Designing a nanobody against flagellar protein FliT

The target is flagellar protein FliT from Betaproteobacteria: MLLMPSQIELYQEMSSLSDDMVSAARARDWDRLIALEQAVVALRDALMQDCGSDLSGPELEGKARLIQRILDNDAEVRRHTEPRLEQLRQFLGGRPVERVCGI

The starting binder is a nanobody, numbered sequentially along its chain: QVQLQESGGGLVQAGGSLRLSCAASGHTFSINAIGWFRQAPGKEREFVGAIELRDGSTSYADSVKDRFTISRDNAKNTVYLEMNNLKPEDTAVYYCAAQFNPDLSEEELRSYAYWGQGTQVTVSS

Modelled complex:
């Protein structure tokens, strides 16, 4: 859709989803965590289609902070999964690679 | 954060009509569909119908087809469930839910990341 939200707005939405993933993981609400992961997949696909957008200096700094928050949340979610299962997942299929356009 | 809030539930006699509302707030741009589900006492939550927000396409469970209609008001960021010719078996808590990934089934509970708290609909004989 040509009237998509800006790249920054997509990262803001993804950051919000990742905050909710932390809450779900802490509550051991695994079904909700799975549903949130599927929502992140949809946003990641949208971001890949918007690759190459030019951002100002302040926009790049905002983007970097959002990405760091998303990465920190991912680490927190993983602390609530079994390390053995996480190691097997990484070995068998690899972790989805987060893509940061222009960085 | 996406937040969903249902309203419009209540007590109605069989054959009557009721309109439920689902107000969405927060980061709602990426929502693919709003689904309606219901759960009667002692039963599993079941699909009622859904509306795709991009083009307004609707789908319904066979049990409610021709009696229920889903619509939306983009200006109010609200989806409605109009229920006509209500029957006692329609008695349930009704939930709205938000789905982001268009590749997943609209009927599958696990494809919905956010849920409202539910609103009670009671249809008396």
């Amino acid at each position: 859709m040509l009237l998509m939200p800006s790249q920054i707005e997509l990262y803001q939405e993804m950051s919000s989803l990742s905050d909710d993933m932390v809450s779900a993981a802490r509550a051991r609400d695994w079904d909700r965590l799975i549903a949130l992961e599927q929502a992140v997949v949809a946003l990641r696909d949208a971001l890949m289609q918007d690759c190459g957008s030019d951002l100002s200096g302040p926009e790049l700094e905002g983007k970097a902070r959002l990405i760091q928050r998303i990465l920190d949340n991912d680490a927190e979610v993983r602390r609530h999964t079994e390390p053995r299962l996480e190691q097997l997942r990484q070995f068998l299929g690899g972790r989805p690679v987060e893509r940061v356009c222009g960085i | 954060q996406v937040q969903l809030q249902e309203s419009g539930g209540g007590l109605v006699q069989a054959g009557g009509s009721l309109r439920l509302s689902c107000a969405a707030s927060g980061h709602t741009f990426s929502i693919n569909a709003i689904g309606w589900f219901r759960q009667a006492p002692g039963k599993e939550r079941e699909f009622v119908g859904a509306i795709e927000l991009r083009d307004g396409s609707t789908s319904y469970a066979d049990s409610v087809k021709d009696r229920f209609t889903i619509s939306r008001d983009n200006a109010k960021n609200t989806v409605y469930l109009e229920m006509n010719n209500l029957k006692p078996e329609d008695t349930a808590v009704y939930y709205c839910a938000a789905q982001f990934n268009p590749d997943l089934s609209e009927e599958e509970l696990r494809s919905y990341a956010y849920w409202g708290q539910g609103t009670q609909v009671t249809v008396s004989s």

None of these binders has been made or tested; all structures and binding effects are predictions.

The first mutant, L104Y with R110K, shows poorer predicted binding than its parent, the starting design. In the parent's CDR3, L104 rests against target Q38, while R110 only grazes target D31 and A35. The mutant cannot be placed reliably on the target, so its contacts are unknown. Tyrosine may be too bulky beside target Q38, but either substitution could be responsible, and neither is kept.

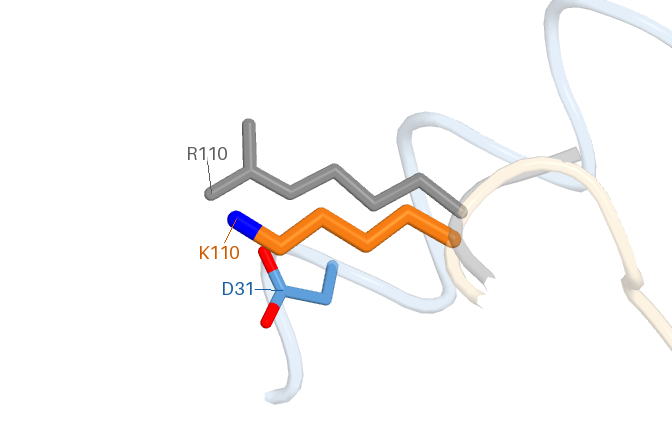
R110K near target D31, with the old side chain in gray, the new one in orange and the target in blue. Throughout, dashed lines are the polar contacts of just the one model drawn; the text goes by what most predictions agree on, which may be fewer bonds.

With F29A and D103N in place, the target is predicted to be engaged better than by the parent. In CDR1, A29 keeps the contact that F29 makes with target P5 and adds a backbone hydrogen bond to target E13. The smaller side chain may let the loop settle closer. Binder position 103 has no stable contact before or after. This mutant becomes the parent.

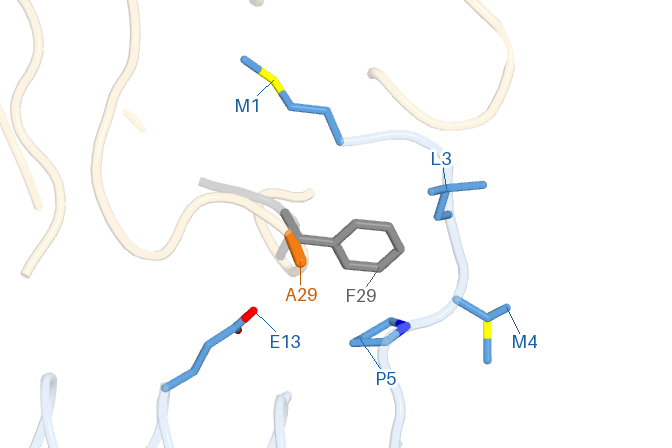
F29A with target M1, L3, M4, P5 and E13.

The mutant H27L, E52K, F100Y gives a predicted gain in affinity. L27 gives up the histidine's contacts with target Q12, E13 and S16, position 52 stays off the interface, and Y100 lies against target A39 as F100 does. Binder T28 now touches and hydrogen-bonds to target E13, while binder Q1, A29 and S30 lose backbone hydrogen bonds. This exchange does not clearly explain the gain. All three substitutions carry forward.

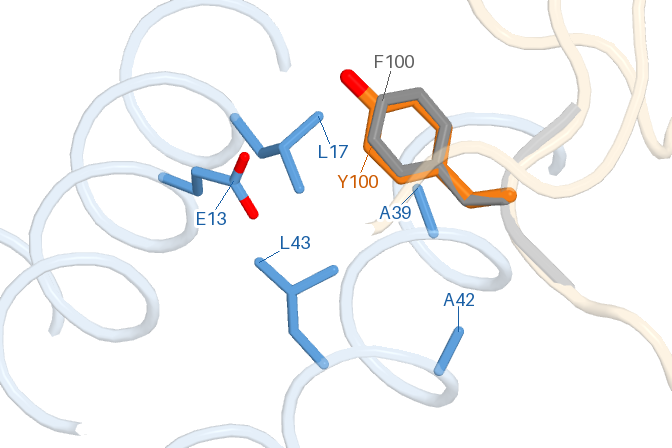
F100Y with target E13, L17, A39, A42 and L43.

The Y100W, L104N mutant shows much poorer predicted binding. The parent sets Y100 against target A39 and L104 against target Q38, neighbors on one helix, whereas the mutant has no dependable bound arrangement. Tryptophan may crowd that helix, and asparagine offers less nonpolar surface than leucine, but their effects cannot be separated. The parent stays.

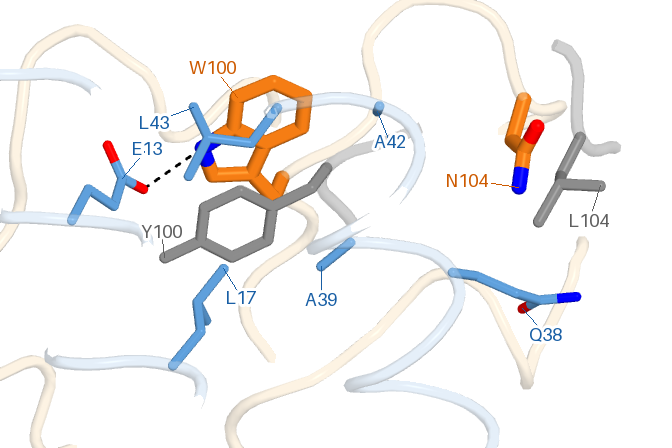
Y100W and L104N among target residues including Q38, A39 and L43.

With S30I and Y100F in place, the target is predicted to be engaged far worse than by the parent. There, S30 hydrogen-bonds to target E13 and Y100 contacts target A39; the mutant's placement is uncertain. Earlier parents accommodate F100, so suspicion leans toward isoleucine, which replaces a small hydroxyl-bearing side chain with a branched hydrocarbon beside a carboxylate. Both substitutions are dropped.

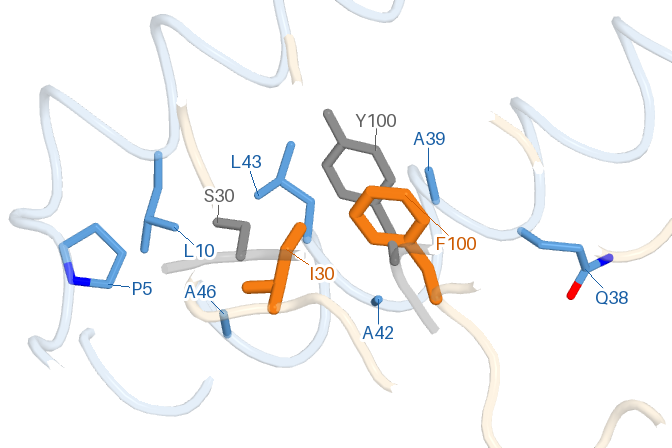
S30I and Y100F among target residues including P5, L10, A39 and L43.

The mutant A113P, Y114N gives a large predicted loss of affinity. In the parent, A113 nestles against target A35 and L36, and Y114 covers target L17, D20 and L36 while hydrogen-bonding to that aspartate. No trustworthy complex emerges for the mutant. Asparagine is probably too small to replace the ring, and proline may distort the end of CDR3. The parent is unchanged.

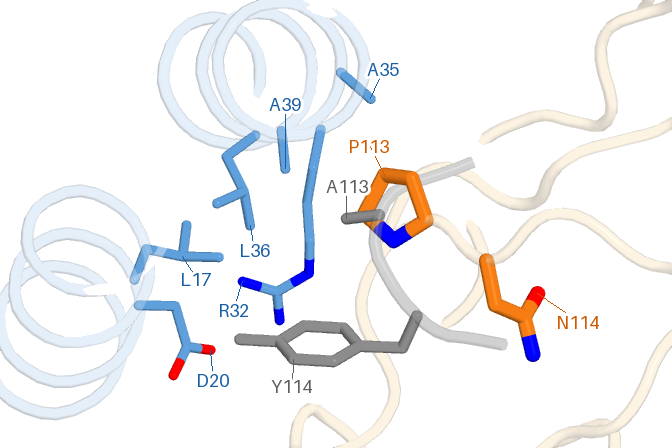
A113P and Y114N with target L17, D20, R32, A35, L36 and A39.

The N32Y, Q99L, E108D mutant shows better predicted binding. None of these binder positions contacts the target steadily, before or after. Elsewhere, binder L27 gains contact with target Q12 and E13, and binder S30 regains its backbone hydrogen bond to target E13. Meanwhile T28 releases target E13 and A29 leaves target P5. An indirect effect on loop shape is plausible, though the contacts do not establish a cause. This mutant is the new parent.

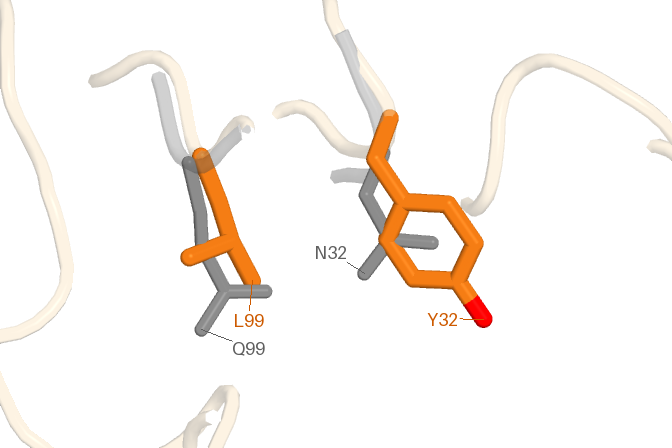
N32Y and Q99L, with no target residue near enough to be drawn.

With T28Y, E106P and L109P in place, the target is predicted to be engaged better than by the parent. T28 only brushes target E13, whereas Y28 lies against target L2 in the N-terminal loop. Binder L27 trades target Q12 for P5 and E9, and binder Q1 gains a backbone hydrogen bond to target E13 as binder S30 loses its bonds there. The ring may help by covering a nonpolar leucine, and the prolines, at positions without stable target contact, may stiffen CDR3. All three pass into the parent.

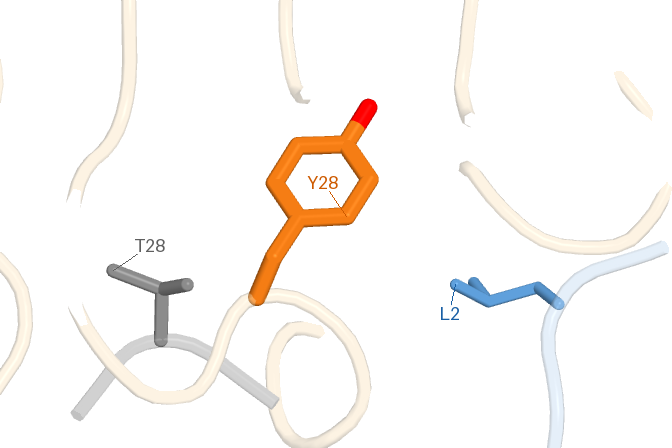
T28Y beside target L2.

The mutant A29S, R110K, Y114F gives a large predicted loss of affinity. S29 retains contact with target L2 and P5, and K110 remains as marginal as R110. F114 still meets target L17 and L36 but loses both contact and hydrogen bond with target D20. The missing hydroxyl is thus the likeliest cause, although it is not isolated. Binder N101 also loses its bond to the backbone of target Q38, and A113 exchanges contact with target L36 for a backbone hydrogen bond to target R32. The parent stands.

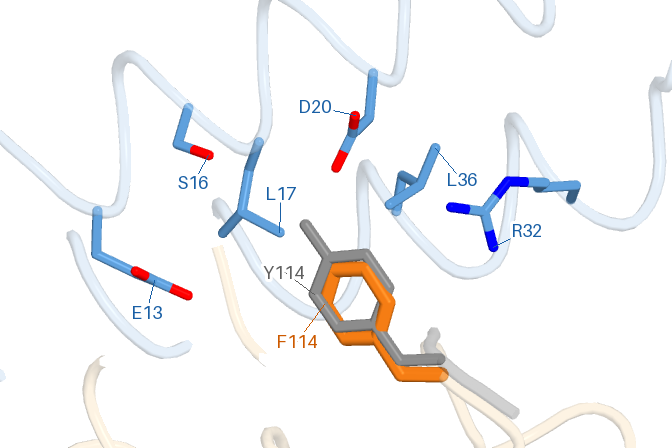
Y114F among target residues including L17, D20 and L36.

The L53S, R54K, Y100L mutant shows much poorer predicted binding. In the current parent's CDR2, L53 skims target L2, while R54 hydrogen-bonds to that residue's backbone and lies along target L2 and M4. Neither replacement holds a stable contact. Y100 by now hydrogen-bonds to target E13 and touches target A39 and L43, of which leucine keeps only A39. The binder shifts: its A29 and S30 bond to target E13 in place of Q1, and L27 leaves target P5 and E9. Losing the reach of the arginine and tyrosine may unseat it. Nothing is carried forward.

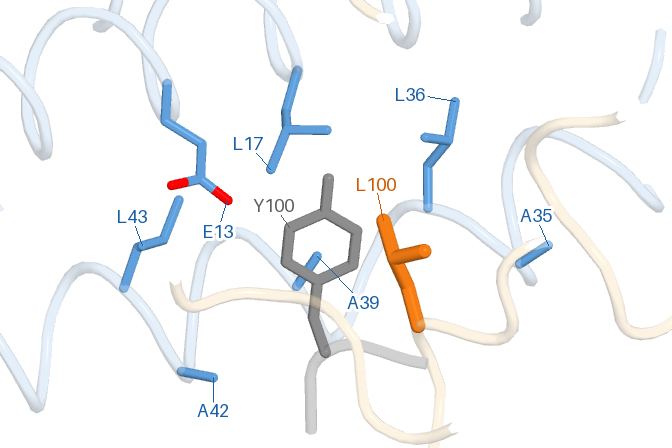
Y100L among target residues including E13, A39 and L43.

With A113Y and Y114N in place, the target is predicted to be engaged far worse than by the parent. The parent's A113 touches target L36, and its Y114 spans target L17, D20 and L36. The mutant's binding mode is unresolved. A tyrosine one position earlier apparently cannot stand in for the one removed, and may itself be too large there. The parent is retained.

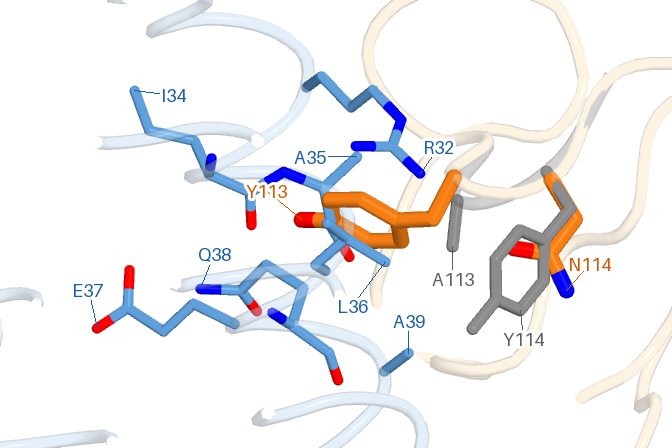
A113Y and Y114N, laid onto the parent's pose, near target residues including R32, A35 and L36.

The mutant Y100L, L104F gives a large predicted loss of affinity. Leucine cannot form the hydrogen bond from Y100 to target E13, and phenylalanine puts a broad ring where L104 meets target Q38. Without a reliable complex, the new contacts cannot be read. Both mutants containing Y100L fare badly, as do both with a ring at 104, so either change may contribute. Neither is kept.

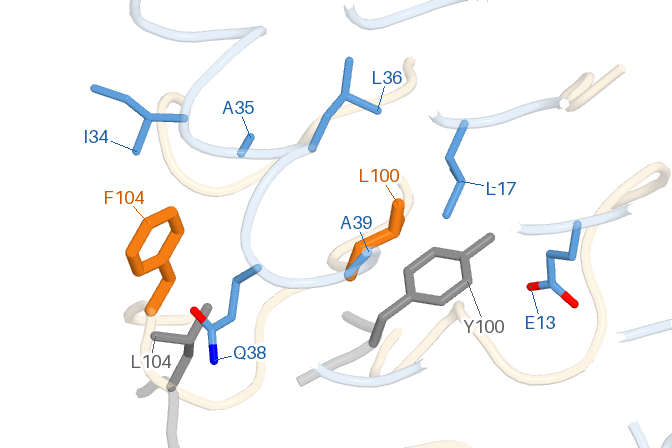
Y100L and L104F among target residues including E13, Q38 and A39.

The S30G, R54K, R110I mutant shows much poorer predicted binding. K54 again lacks the arginine's hold on target L2 and M4, while position 110 stays peripheral. G30, replacing a serine in only faint contact, makes a backbone hydrogen bond to target E13, as does binder A29, and A113 gains one to target R32. However, binder Q1 loses its bond to target E13, and L27 again leaves target P5 and E9. The repeated pattern suggests that positive charge alone cannot replace arginine's flat, hydrogen-bonding guanidinium group. The parent stays.

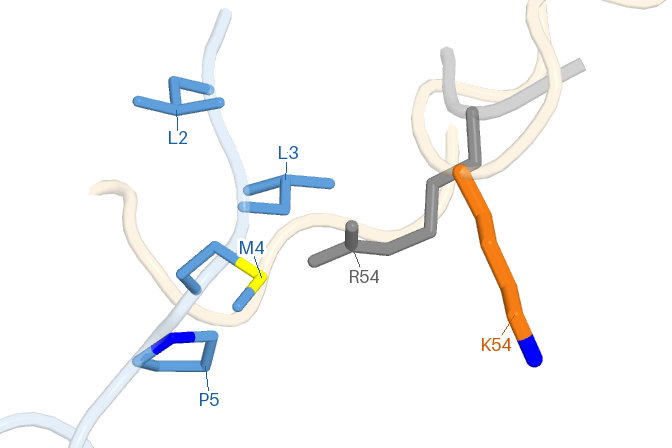
R54K with target L2, L3, M4 and P5.

With S30G, R54W and Y100F in place, the target is predicted to be engaged far worse than by the parent. S30 has little contact to lose, but the other substitutions remove the arginine that bonds to the backbone of target L2 and the hydroxyl suited to target E13. The mutant finds no convincing placement. Aromatic bulk probably cannot make up for these polar interactions, and the substitutions are discarded.

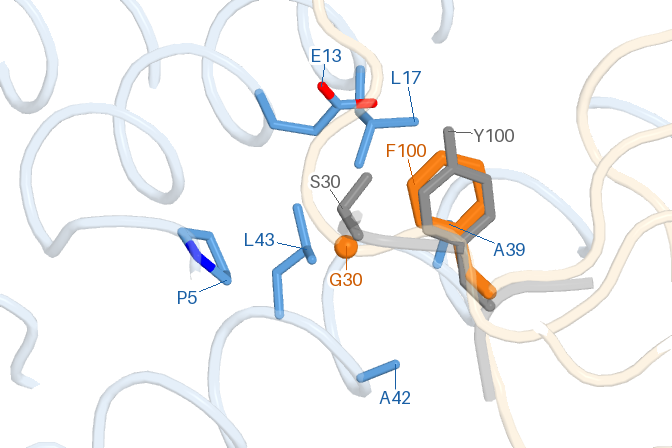
S30G and Y100F among target residues including P5, E13, A39 and L43.

The mutant Y28R, N101S, A113Y gives a large predicted loss of affinity. In the parent, N101 hydrogen-bonds to both backbone and side chain of target Q38 and touches target A42, while Y28 meets target L2 and A113 meets target L36. The mutant's contacts are too uncertain to describe. Serine may be too short to bridge like asparagine, arginine may suit the leucine poorly, and tyrosine may crowd the helix. The parent is unchanged.

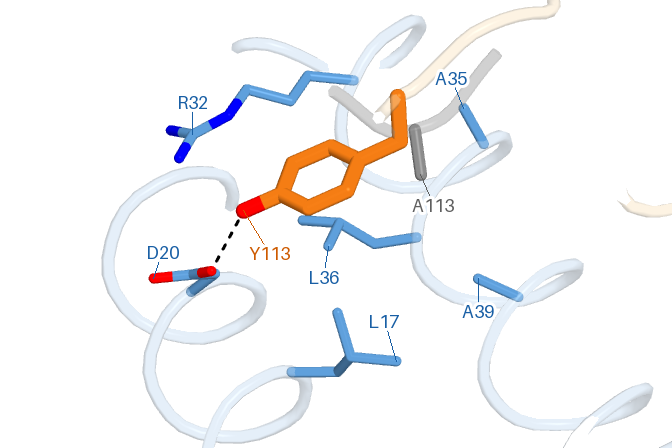
A113Y among target residues including R32, A35 and L36.

The L27Y, R54M, Y114M mutant shows much poorer predicted binding. The parent's L27 fits against target P5, E9 and E13, and its R54 and Y114 hydrogen-bond to target L2 and D20 respectively. No credible bound structure results for the mutant. Methionine can supply nonpolar contact but cannot donate a side-chain hydrogen bond, which may account for part of the loss. These substitutions are not adopted.

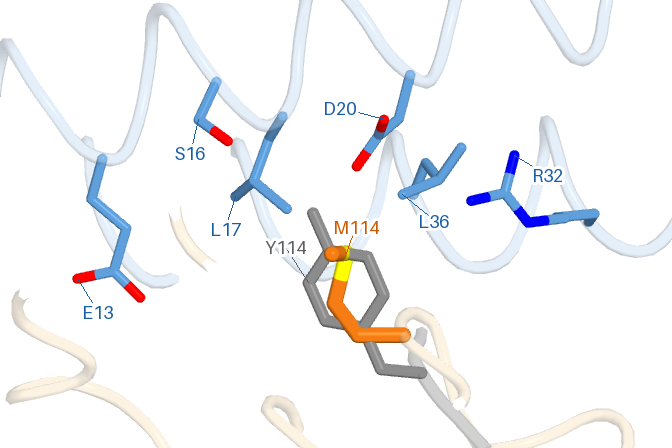
Y114M among target residues including L17, D20 and L36.

The best design overall carries H27L, T28Y, F29A, N32Y, E52K, Q99L, F100Y, D103N, E106P, E108D and L109P, and is predicted to bind far better than the start.

Its sequence is: QVQLQESGGGLVQAGGSLRLSCAASGLYASIYAIGWFRQAPGKEREFVGAIKLRDGSTSYADSVKDRFTISRDNAKNTVYLEMNNLKPEDTAVYYCAALYNPNLSPEDPRSYAYWGQGTQVTVSS

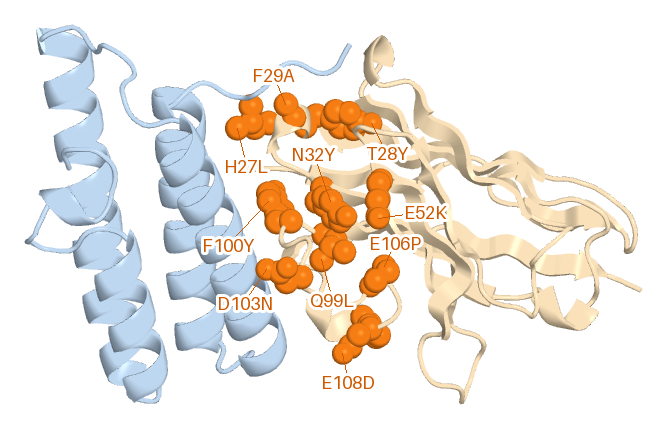
The final complex, with the target in pale blue, the binder in pale orange and side chains that differ from the start as orange spheres.

The predictions favor a binder that holds both the target's helices and its N-terminal loop. On the helices, they favor tyrosines at binder positions 100 and 114, each pairing nonpolar contact with a hydrogen bond to an acid: Y100 with target A39, L43 and E13, and Y114 with target L17, L36 and D20. Around them belong a hydrogen-bonding asparagine at 101 and a leucine at 104 for target Q38, and a small alanine at 113 for target L36.

Toward the target's N-terminus, the predictions favor arginine at binder position 54, with leucine at 27, tyrosine at 28 and alanine at 29, together covering target L2, M4 and P5. The framework assists through Q1, bonded to target E13, and N74, resting against target L2.

Changes to avoid are removing the hydroxyl at binder position 100 or 114, replacing R54 even with lysine, shortening N101, and putting rings at 104 or 113. Extra backbone bonds from CDR1 to target E13 do not appear to compensate for a lost hold on the N-terminal loop. Because every mutant combines substitutions, each of these single-position preferences remains an inference.